# Fitting a minibinder to a replication factor C C-terminal domain

The site on this target, a replication factor C C-terminal domain-containing protein from Pentapetalae, posed a problem of mixed chemistry. Its largely helical surface set nonpolar side chains beside acidic and basic ones, and a 76-residue minibinder had to accommodate all three. All structures and outcomes here came from computation and remain predictions, unverified by measurement.

Target sequence: MEAVIGSHGCCHERGKMQEHKLDEMMKKTRVGIKVIPQEVVQAFFSACKSGNFDLANKEVNNVIAEGYPVSQMLSQLFDIVVEADGVSDEQKAKICKKLGEVDKCLVDGADEYLQLLDVASNTMRVLCNMPLEFSYEN

Starting binder: EREKDIKAFRLVLKKLLKAVNIAKYAINNGDDSDDDVRAMLYFIQKAIKKKAKRNGSDDSIELLVDEIFKILLERL

Co-folded model of the target and the binder:
């Protein structure tokens, strides 16, 4: 059970089970979880850190187009945020607060694309020291 | 040897400690409603337990996470 073979399997991207040509392998049925490649999650975070809205939006569209569950994206993004150097505890808390808010909204059936975009927008504003409050309770 | 298991355990523990600091900051310095902080705490707790499961950790670290976040939630 604890023998998680995918535990950093091989260095090759296929180390993550490679899902190569293995049929129906858990490409998406492994407990219904589709693991997002680390480089995708990192690119999303880096885009937010850059302050480039077009780049961040491009990364959002990529996650959605690939069919990755947004709830999984939030979890993996949390892993990056927690370990991020150069990001203060205040910034991390503001980002995690949005992650928790969105995670709750997704459980309630909110639109995944709009919610992930909200995450990207909030994360960028936090990392670039922009005002977080757009408007009052819309 | 079991060095891999120990490294995996330490990695999750290190992440847990960092997450607790973030949570404590939000609890102590937040100007938001308790519901918003609670949603954040539940999300963080879930994310860490998910990481622990992927690393092959068993009950011990998941129980620790649950106990810690129970205490954090009670401080709201």
């Amino acid at each position: 059970m604890e023998a998680v073979i995918g535990s950093h399997g091989c260095c090759h991207e296929r180390g993550k089970m490679q899902e190569h040509k293995l049929d129906e392998m858990m490409k998406k049925t492994r407990v219904g979880i589709k693991v997002i490649p680390q480089e995708v999650v990192q690119a999303f975070f880096s885009a937010c850190k850059s302050g480039n809205f077009d780049l961040a939006n491009k990364e959002v569209n990529n996650v959605i187009a690939e069919g990755y569950p947004v709830s999984q994206m939030l979890s993996q993004l949390f892993d990056i945020v927690v370990e991020a150097d150069g990001v203060s505890d205040e910034q991390k808390a503001k980002i995690c607060k949005k992650l928790g808010e969105v995670d709750k909204c997704l459980v309630d059936g909110a639109d995944e694309y709009l919610q992930l975009l909200d995450v990207a927008s909030n994360t960028m504003r936090v990392l670039c020291n922009m005002p977080l409050e757009f408007s009052y309770e819309n | 040897e079991r060095e891999k298991d120990i490294k995996a355990f330490r990695l999750v523990l290190k992440k847990l400690l960092k997450a607790v600091n973030i949570a404590k900051y939000a609890i102590n310095n937040g100007d938001d409603s308790d519901d918003d902080v609670r949603a954040m705490l539940y999300f963080i707790q879930k994310a860490i337990k998910k990481k622990a499961k992927r690393n092959g950790s068993d009950d011990s670290i998941e129980l620790l996470v649950d106990e810690i976040f129970k205490i954090l939630l009670e401080r709201l």

The binder met the site with two helices and the loop between them. Every change below refers to the binder, and each round was built on, and compared with, the best design so far.

## Round 1: K15→L and D36→E

K15, in helix 1, lay against target D79 and formed a salt bridge with target E83. D36, in helix 2, had no steady contact. The variant with K15→L and D36→E showed better predicted binding, and both changes were kept.

L15 packed on target F78 and V82, binder K51 gained a salt bridge with target D79, and E36 remained free. Covering nonpolar surface may have helped, but neither change was tested alone.

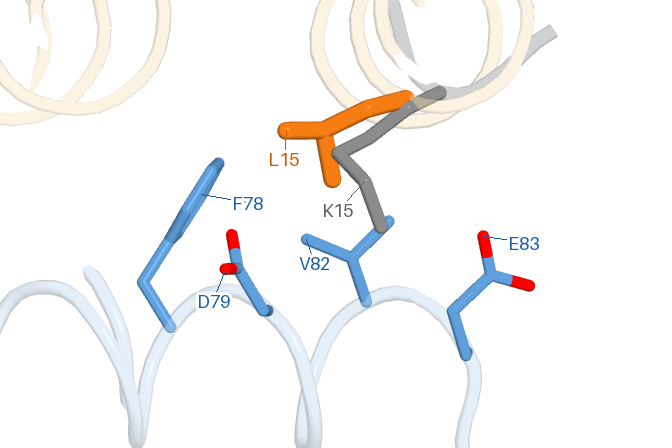
K15→L beside target F78, D79, V82 and E83, with the old side chain gray, the new one orange and target residues blue. Here and below, any dashes link polar atoms that lie close in one sampled model; the text counts only contacts that most of the models share.

## Round 2: G30→L

G30 sat in the loop without any steady hold on the target. The G30→L variant probably bound more strongly, according to the model, and was carried forward.

L30 rested on target A93 and K94. Leucine likely supplied packing that glycine, with no side chain, could not.

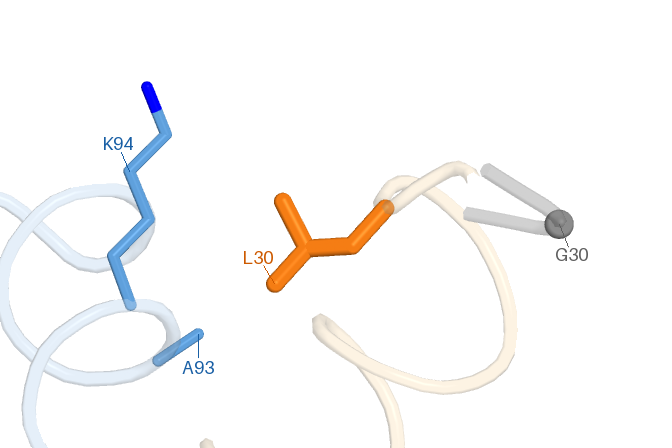
G30→L near target A93 and K94, with the old binder laid onto the new pose.

## Round 3: I22→P

I22, in helix 1, nestled among target V82, K92, A93 and C96. Should the binder carry I22→P, its affinity was predicted to fall sharply, so I22 stayed.

P22 reached only K92 and A93, and binder L15 lost target V82, although binder Y25 gained a hydrogen bond to target E90. Proline probably filled the space poorly, and its missing backbone NH may also have disturbed the helix.

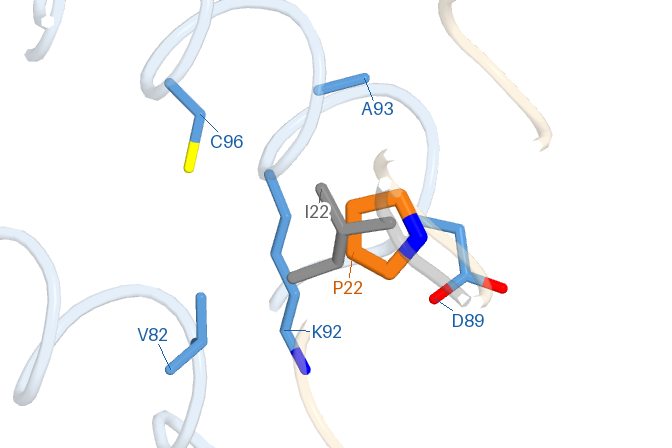
I22→P with target V82, D89, K92, A93 and C96.

## Round 4: F43→D

F43, in helix 2, contacted target L74, S75, F78, L99, G100 and D103. The model flagged F43→D for a possible large loss of affinity, and it was dropped.

The binder could no longer be placed with confidence. Aspartate presumably removed the ring's packing while putting a negative charge in a largely nonpolar pocket near target D103.

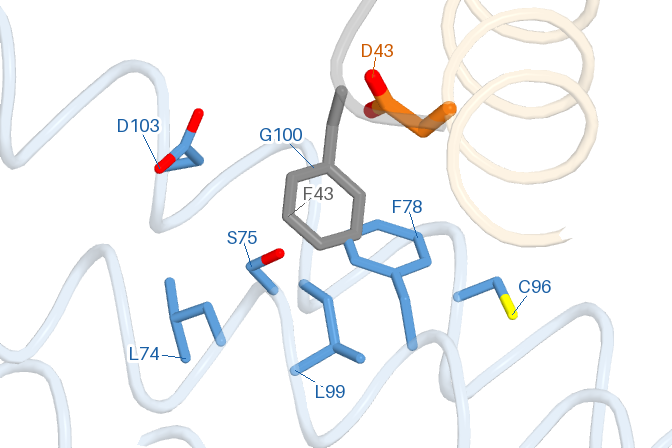
F43→D with target L74, S75, F78, C96, L99, G100 and D103.

## Round 5: L15→M and F43→Y

L15 lay on target F78 and V82, while F43 occupied the pocket by target L74 and L99. When L15→M and F43→Y were introduced, the modelled complex was much weaker, and neither was kept.

M15 added contact with target D79. Y43 hydrogen-bonded to the backbone of target L74 and S75, but binder K18 and I22 lost packing on target E83 and C96, respectively. The hydroxyl may have been awkward to bury, though methionine could share the blame.

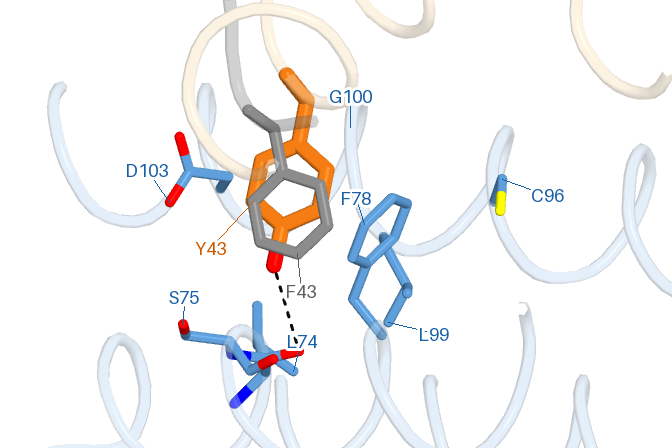
F43→Y with target L74, S75, F78, C96, L99, G100 and D103.

## Round 6: I22→Q and A39→V

I22 touched target V82, K92, A93 and C96, and A39, in helix 2, only grazed target G100 and K104. The variant with I22→Q and A39→V showed far poorer predicted binding and was set aside.

Q22 held only K92. V39 packed on G100 and K104, binder E36 paired with target K97, and binder K51 packed on target D79. Lost nonpolar contact at position 22 seemed the likelier cause, although this round could not separate the changes.

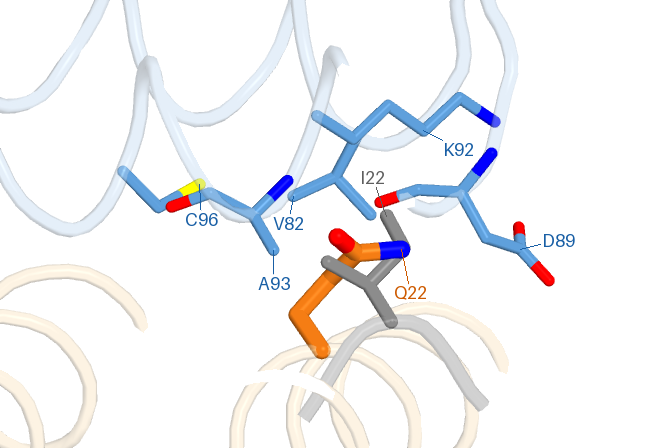
I22→Q with target V82, D89, K92, A93 and C96.

## Round 7: Y25→H and A26→I

In helix 1, Y25 lay across target D89 and E90, and A26 brushed target A93. The variant with Y25→H and A26→I probably bound far less strongly, by the model's estimate, and both changes were discarded.

No reliable binding arrangement emerged. Histidine may have covered too little surface, or isoleucine may have crowded A93, but the cause remained unresolved.

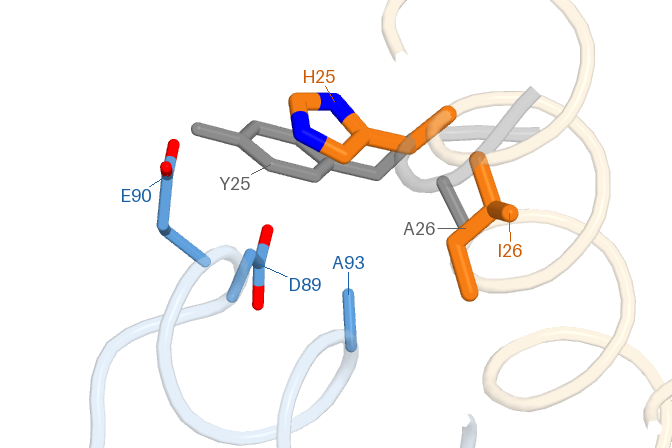
Y25→H and A26→I with target D89, E90 and A93.

## Round 8: L15→Q and I48→Y

L15 and I48, the latter in helix 2, both touched target F78, and L15 also met target V82. Should the binder carry L15→Q and I48→Y, its affinity was expected to drop steeply, so neither was adopted.

Q15 only skimmed target V82 and E83, while Y48 still packed on F78. Reduced contact at position 15, a bulky ring at 48, or both might have spoiled the fit.

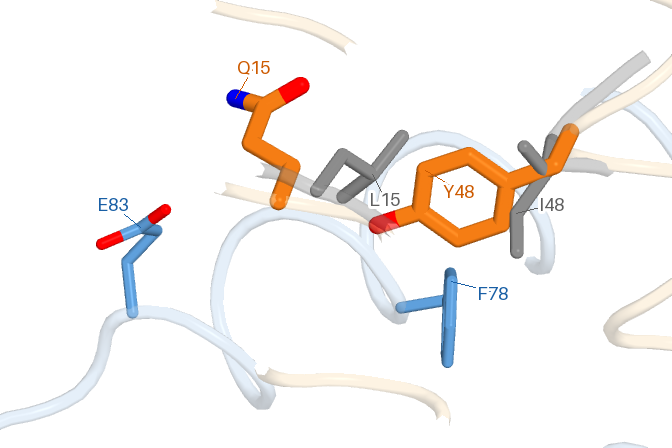
L15→Q and I48→Y near target F78 and E83, with the old binder laid onto the new pose.

## Round 9: I22→Q

I22, which packed on target V82, K92, A93 and C96, was now replaced on its own. The model flagged I22→Q for a possible large loss of affinity, and isoleucine remained.

The model found no dependable placement for this binder. Glutamine was thus damaging enough without the valine of round 6, probably because its polar amide suited this nonpolar hollow poorly.

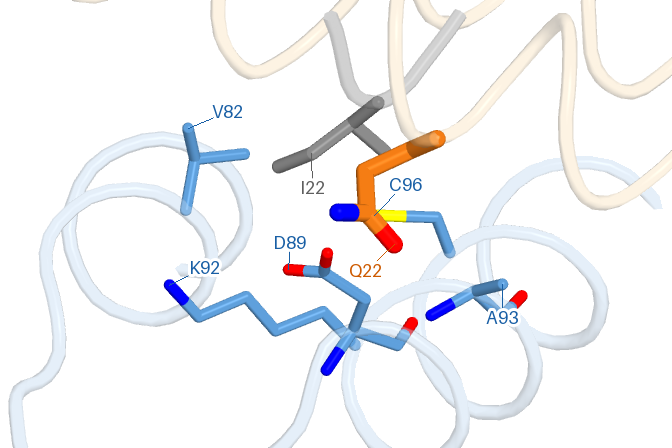
I22→Q with target V82, D89, K92, A93 and C96.

## Round 10: I44→M

I44, in helix 2, packed on target F78. When I44→M was introduced, the predicted complex was tighter, and this became the best design so far.

M44 retained F78 and also reached target C96. Its longer, more flexible side chain probably fitted the space better while remaining nonpolar.

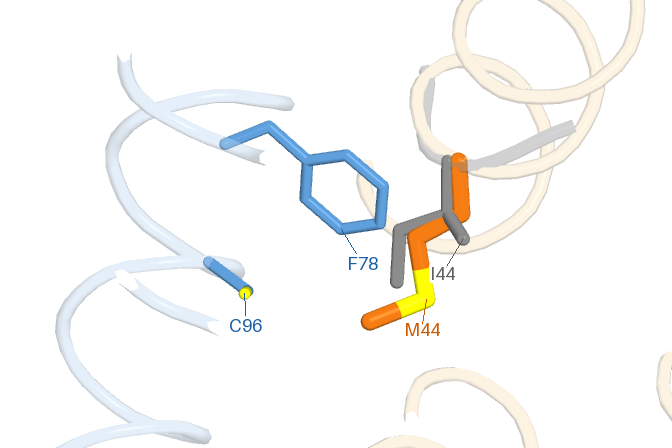
I44→M with target F78 and C96.

## Round 11: A39→D

A39 made only glancing contact with target G100. The A39→D variant showed essentially unchanged predicted binding, so alanine stayed.

D39 leaned on target K104, and binder E36 no longer sat close to the like charge of target E101. Neither shift brought a clear benefit, perhaps because this position lay at the edge of the interface.

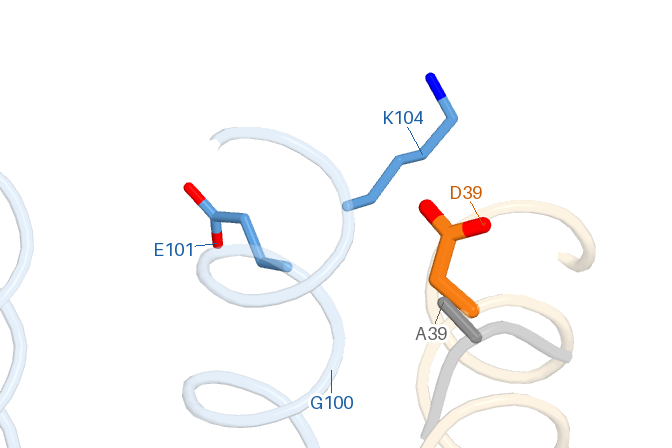
A39→D with target G100, E101 and K104.

## Round 12: D32→E and F43→V

D32, in the loop, packed and formed a salt bridge with target K97, while F43 filled its pocket. The variant with D32→E and F43→V was predicted to bind far less strongly and was rejected.

E32 preserved both interactions, and binder A39 settled on target G100. V43 retained target L99, G100 and D103 but lost L74, S75 and F78. An underfilled pocket was the likelier explanation, though valine was not tested alone.

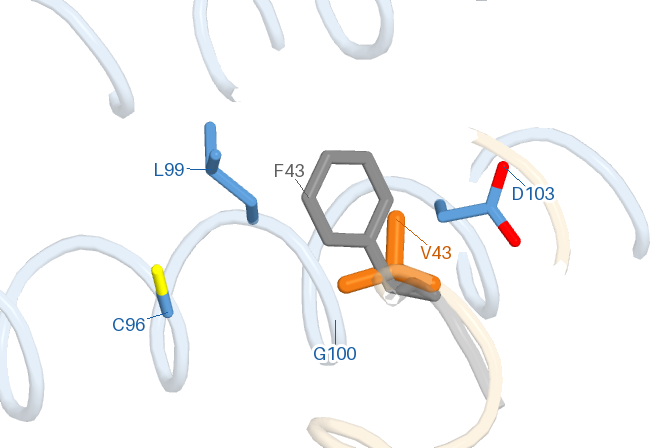
F43→V near target C96, L99, G100 and D103, with the old binder laid onto the new pose.

## Round 13: V12→L

V12, in helix 1, had no lasting contact with the target. Should the binder carry V12→L, its affinity was expected to hold steady, and the change was not taken up.

L12 made no steady contact either, so the extra carbon apparently had no target surface to cover.

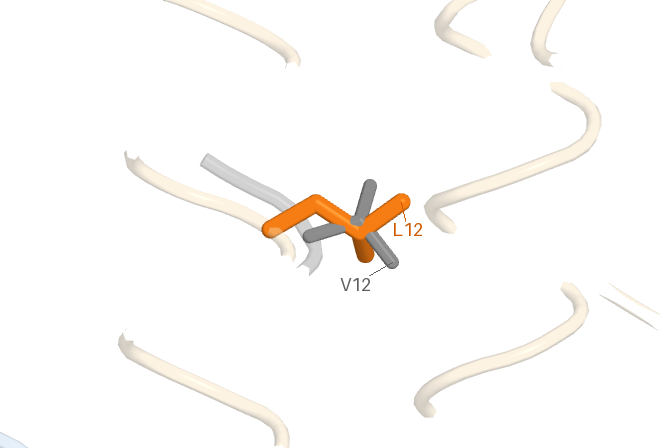
V12→L, with the old binder laid onto the new pose and no target residue close enough to be drawn.

## Round 14: A26→G and A47→M

A26 lightly touched target A93, and A47, in helix 2, packed on target F78. The model flagged A26→G with A47→M for a possible loss of affinity, and both alanines stayed.

G26 still grazed A93. M47 added target S75, but binder F43 lost that contact and binder I22 lost target C96. Methionine may have crowded its neighbours, or glycine may have loosened helix 1.

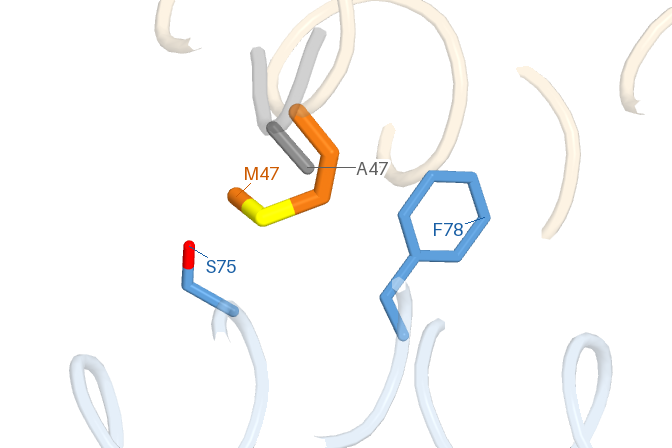
A47→M with target S75 and F78.

## Round 15: A39→V

A39 only brushed target G100 in the best design so far. When A39→V was introduced alone, the modelled complex was about as tight as before, and alanine was retained.

V39 packed on target G100 and K104, and binder L15 gained target D79. However, binder I22 and M44 lost target C96, and binder F43 lost target S75. The gains and losses may have cancelled.

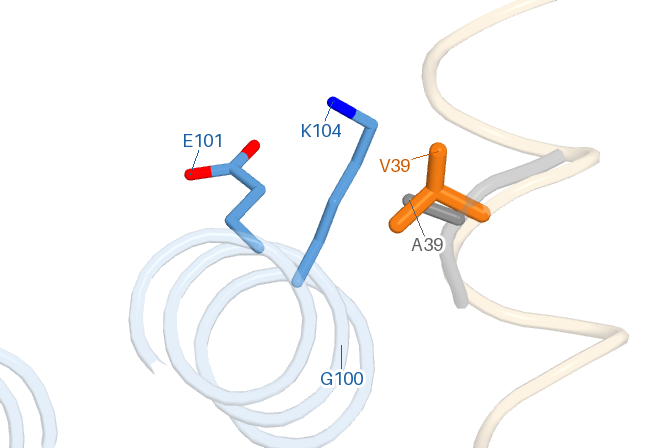
A39→V with target G100, E101 and K104.

## Round 16: D32→F and K50→N

D32 packed against target K97 and formed a salt bridge with it. K50, in helix 2, hydrogen-bonded to target Q72. The variant with D32→F and K50→N showed better predicted binding, and both changes were carried forward.

F32 spread over target A93, K94 and K97, while binder E36 took over the salt bridge. N50 kept the bond to Q72 and added packing on target S75. Binder L30 moved from target A93 and K94 to E90, binder A19 gained target F78, and binder I22 lost target C96. The ring may have benefited from the lysines' nonpolar stems, but the credit could not be divided between the changes.

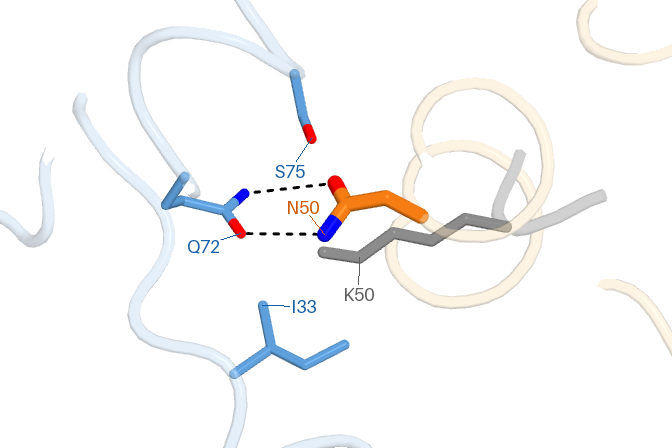
K50→N with target I33, Q72 and S75.

## Round 17: A39→S

A39 now skimmed target G100 and E101. The A39→S variant probably bound about as strongly, according to the model, and was not kept.

S39 packed on G100. Together with aspartate and valine, serine suggested that this marginal position accepted modest side chains of quite different chemistry.

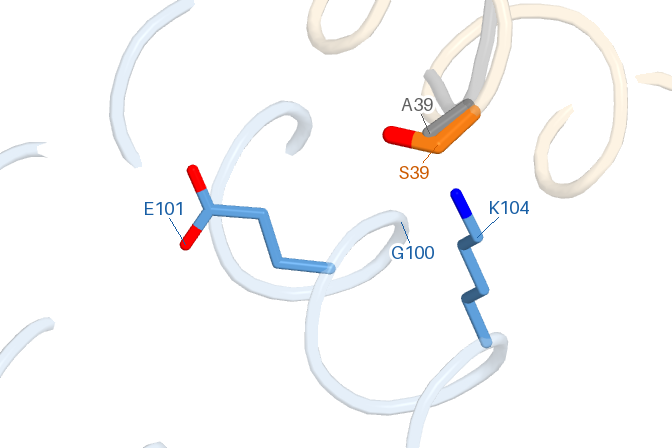
A39→S with target G100, E101 and K104.

## Round 18: L15→H

L15 still rested on target F78 and V82. Should the binder carry L15→H, its affinity was predicted to stay about level, so leucine remained.

H15 left F78, packed on target D79 and V82, and hydrogen-bonded to target D79 and E83. Binder N50 traded packing on target S75 for a hydrogen bond, while binder K14 and K51 lost their salt bridges to E83 and D79, respectively. The new polar bonds may simply have offset the lost contacts.

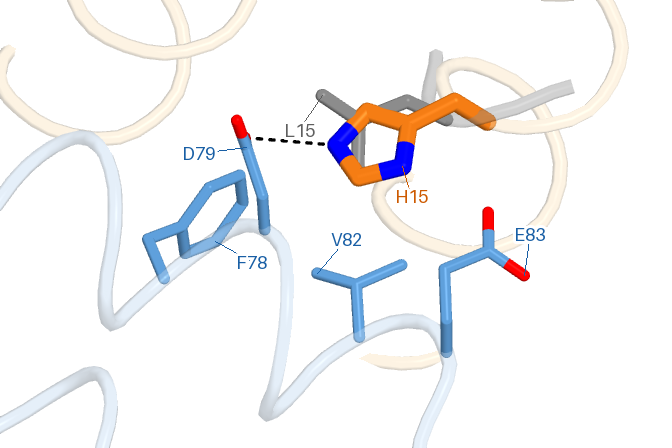
L15→H with target F78, D79, V82 and E83.

## The resulting design

The best design overall came from round 16 and carried K15→L, G30→L, D32→F, D36→E, I44→M and K50→N. It was predicted to bind far better than the starting design, with a confidently modelled interface.

Final binder: EREKDIKAFRLVLKLLLKAVNIAKYAINNLDFSDDEVRAMLYFMQKAIKNKAKRNGSDDSIELLVDEIFKILLERL

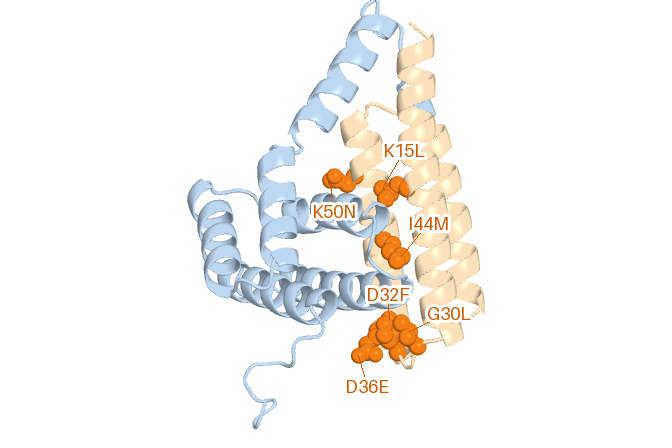
The whole final complex, with the target pale blue, the binder pale orange and side chains that differ from the start as orange spheres.

## What the predictions favored at this site

The predictions favored well-fitted nonpolar side chains at the centre: binder F43 in the pocket by target L74, F78 and L99, binder I22 against target V82, K92 and A93, and binder M44 across target F78 and C96. Binder A19, A47 and I48 also lined target F78. Position 15 accepted either leucine for packing or histidine for hydrogen bonding.

In the loop, the model preferred leucine to glycine at 30, and phenylalanine at 32 did well when paired with asparagine at 50. Around the core, binder K14 and K18 paired with target E83, binder K46 with target D103, binder K51 with target D79, and binder E36 with target K97. Positions 12 and 39 offered no predicted gain with the residues tried.

The clearest changes to avoid were proline or glutamine at 22 and aspartate at 43. Tyrosine or valine at 43, replacement of Y25, and larger residues at 26, 47 or 48 also fared poorly, although each was tested only alongside another change.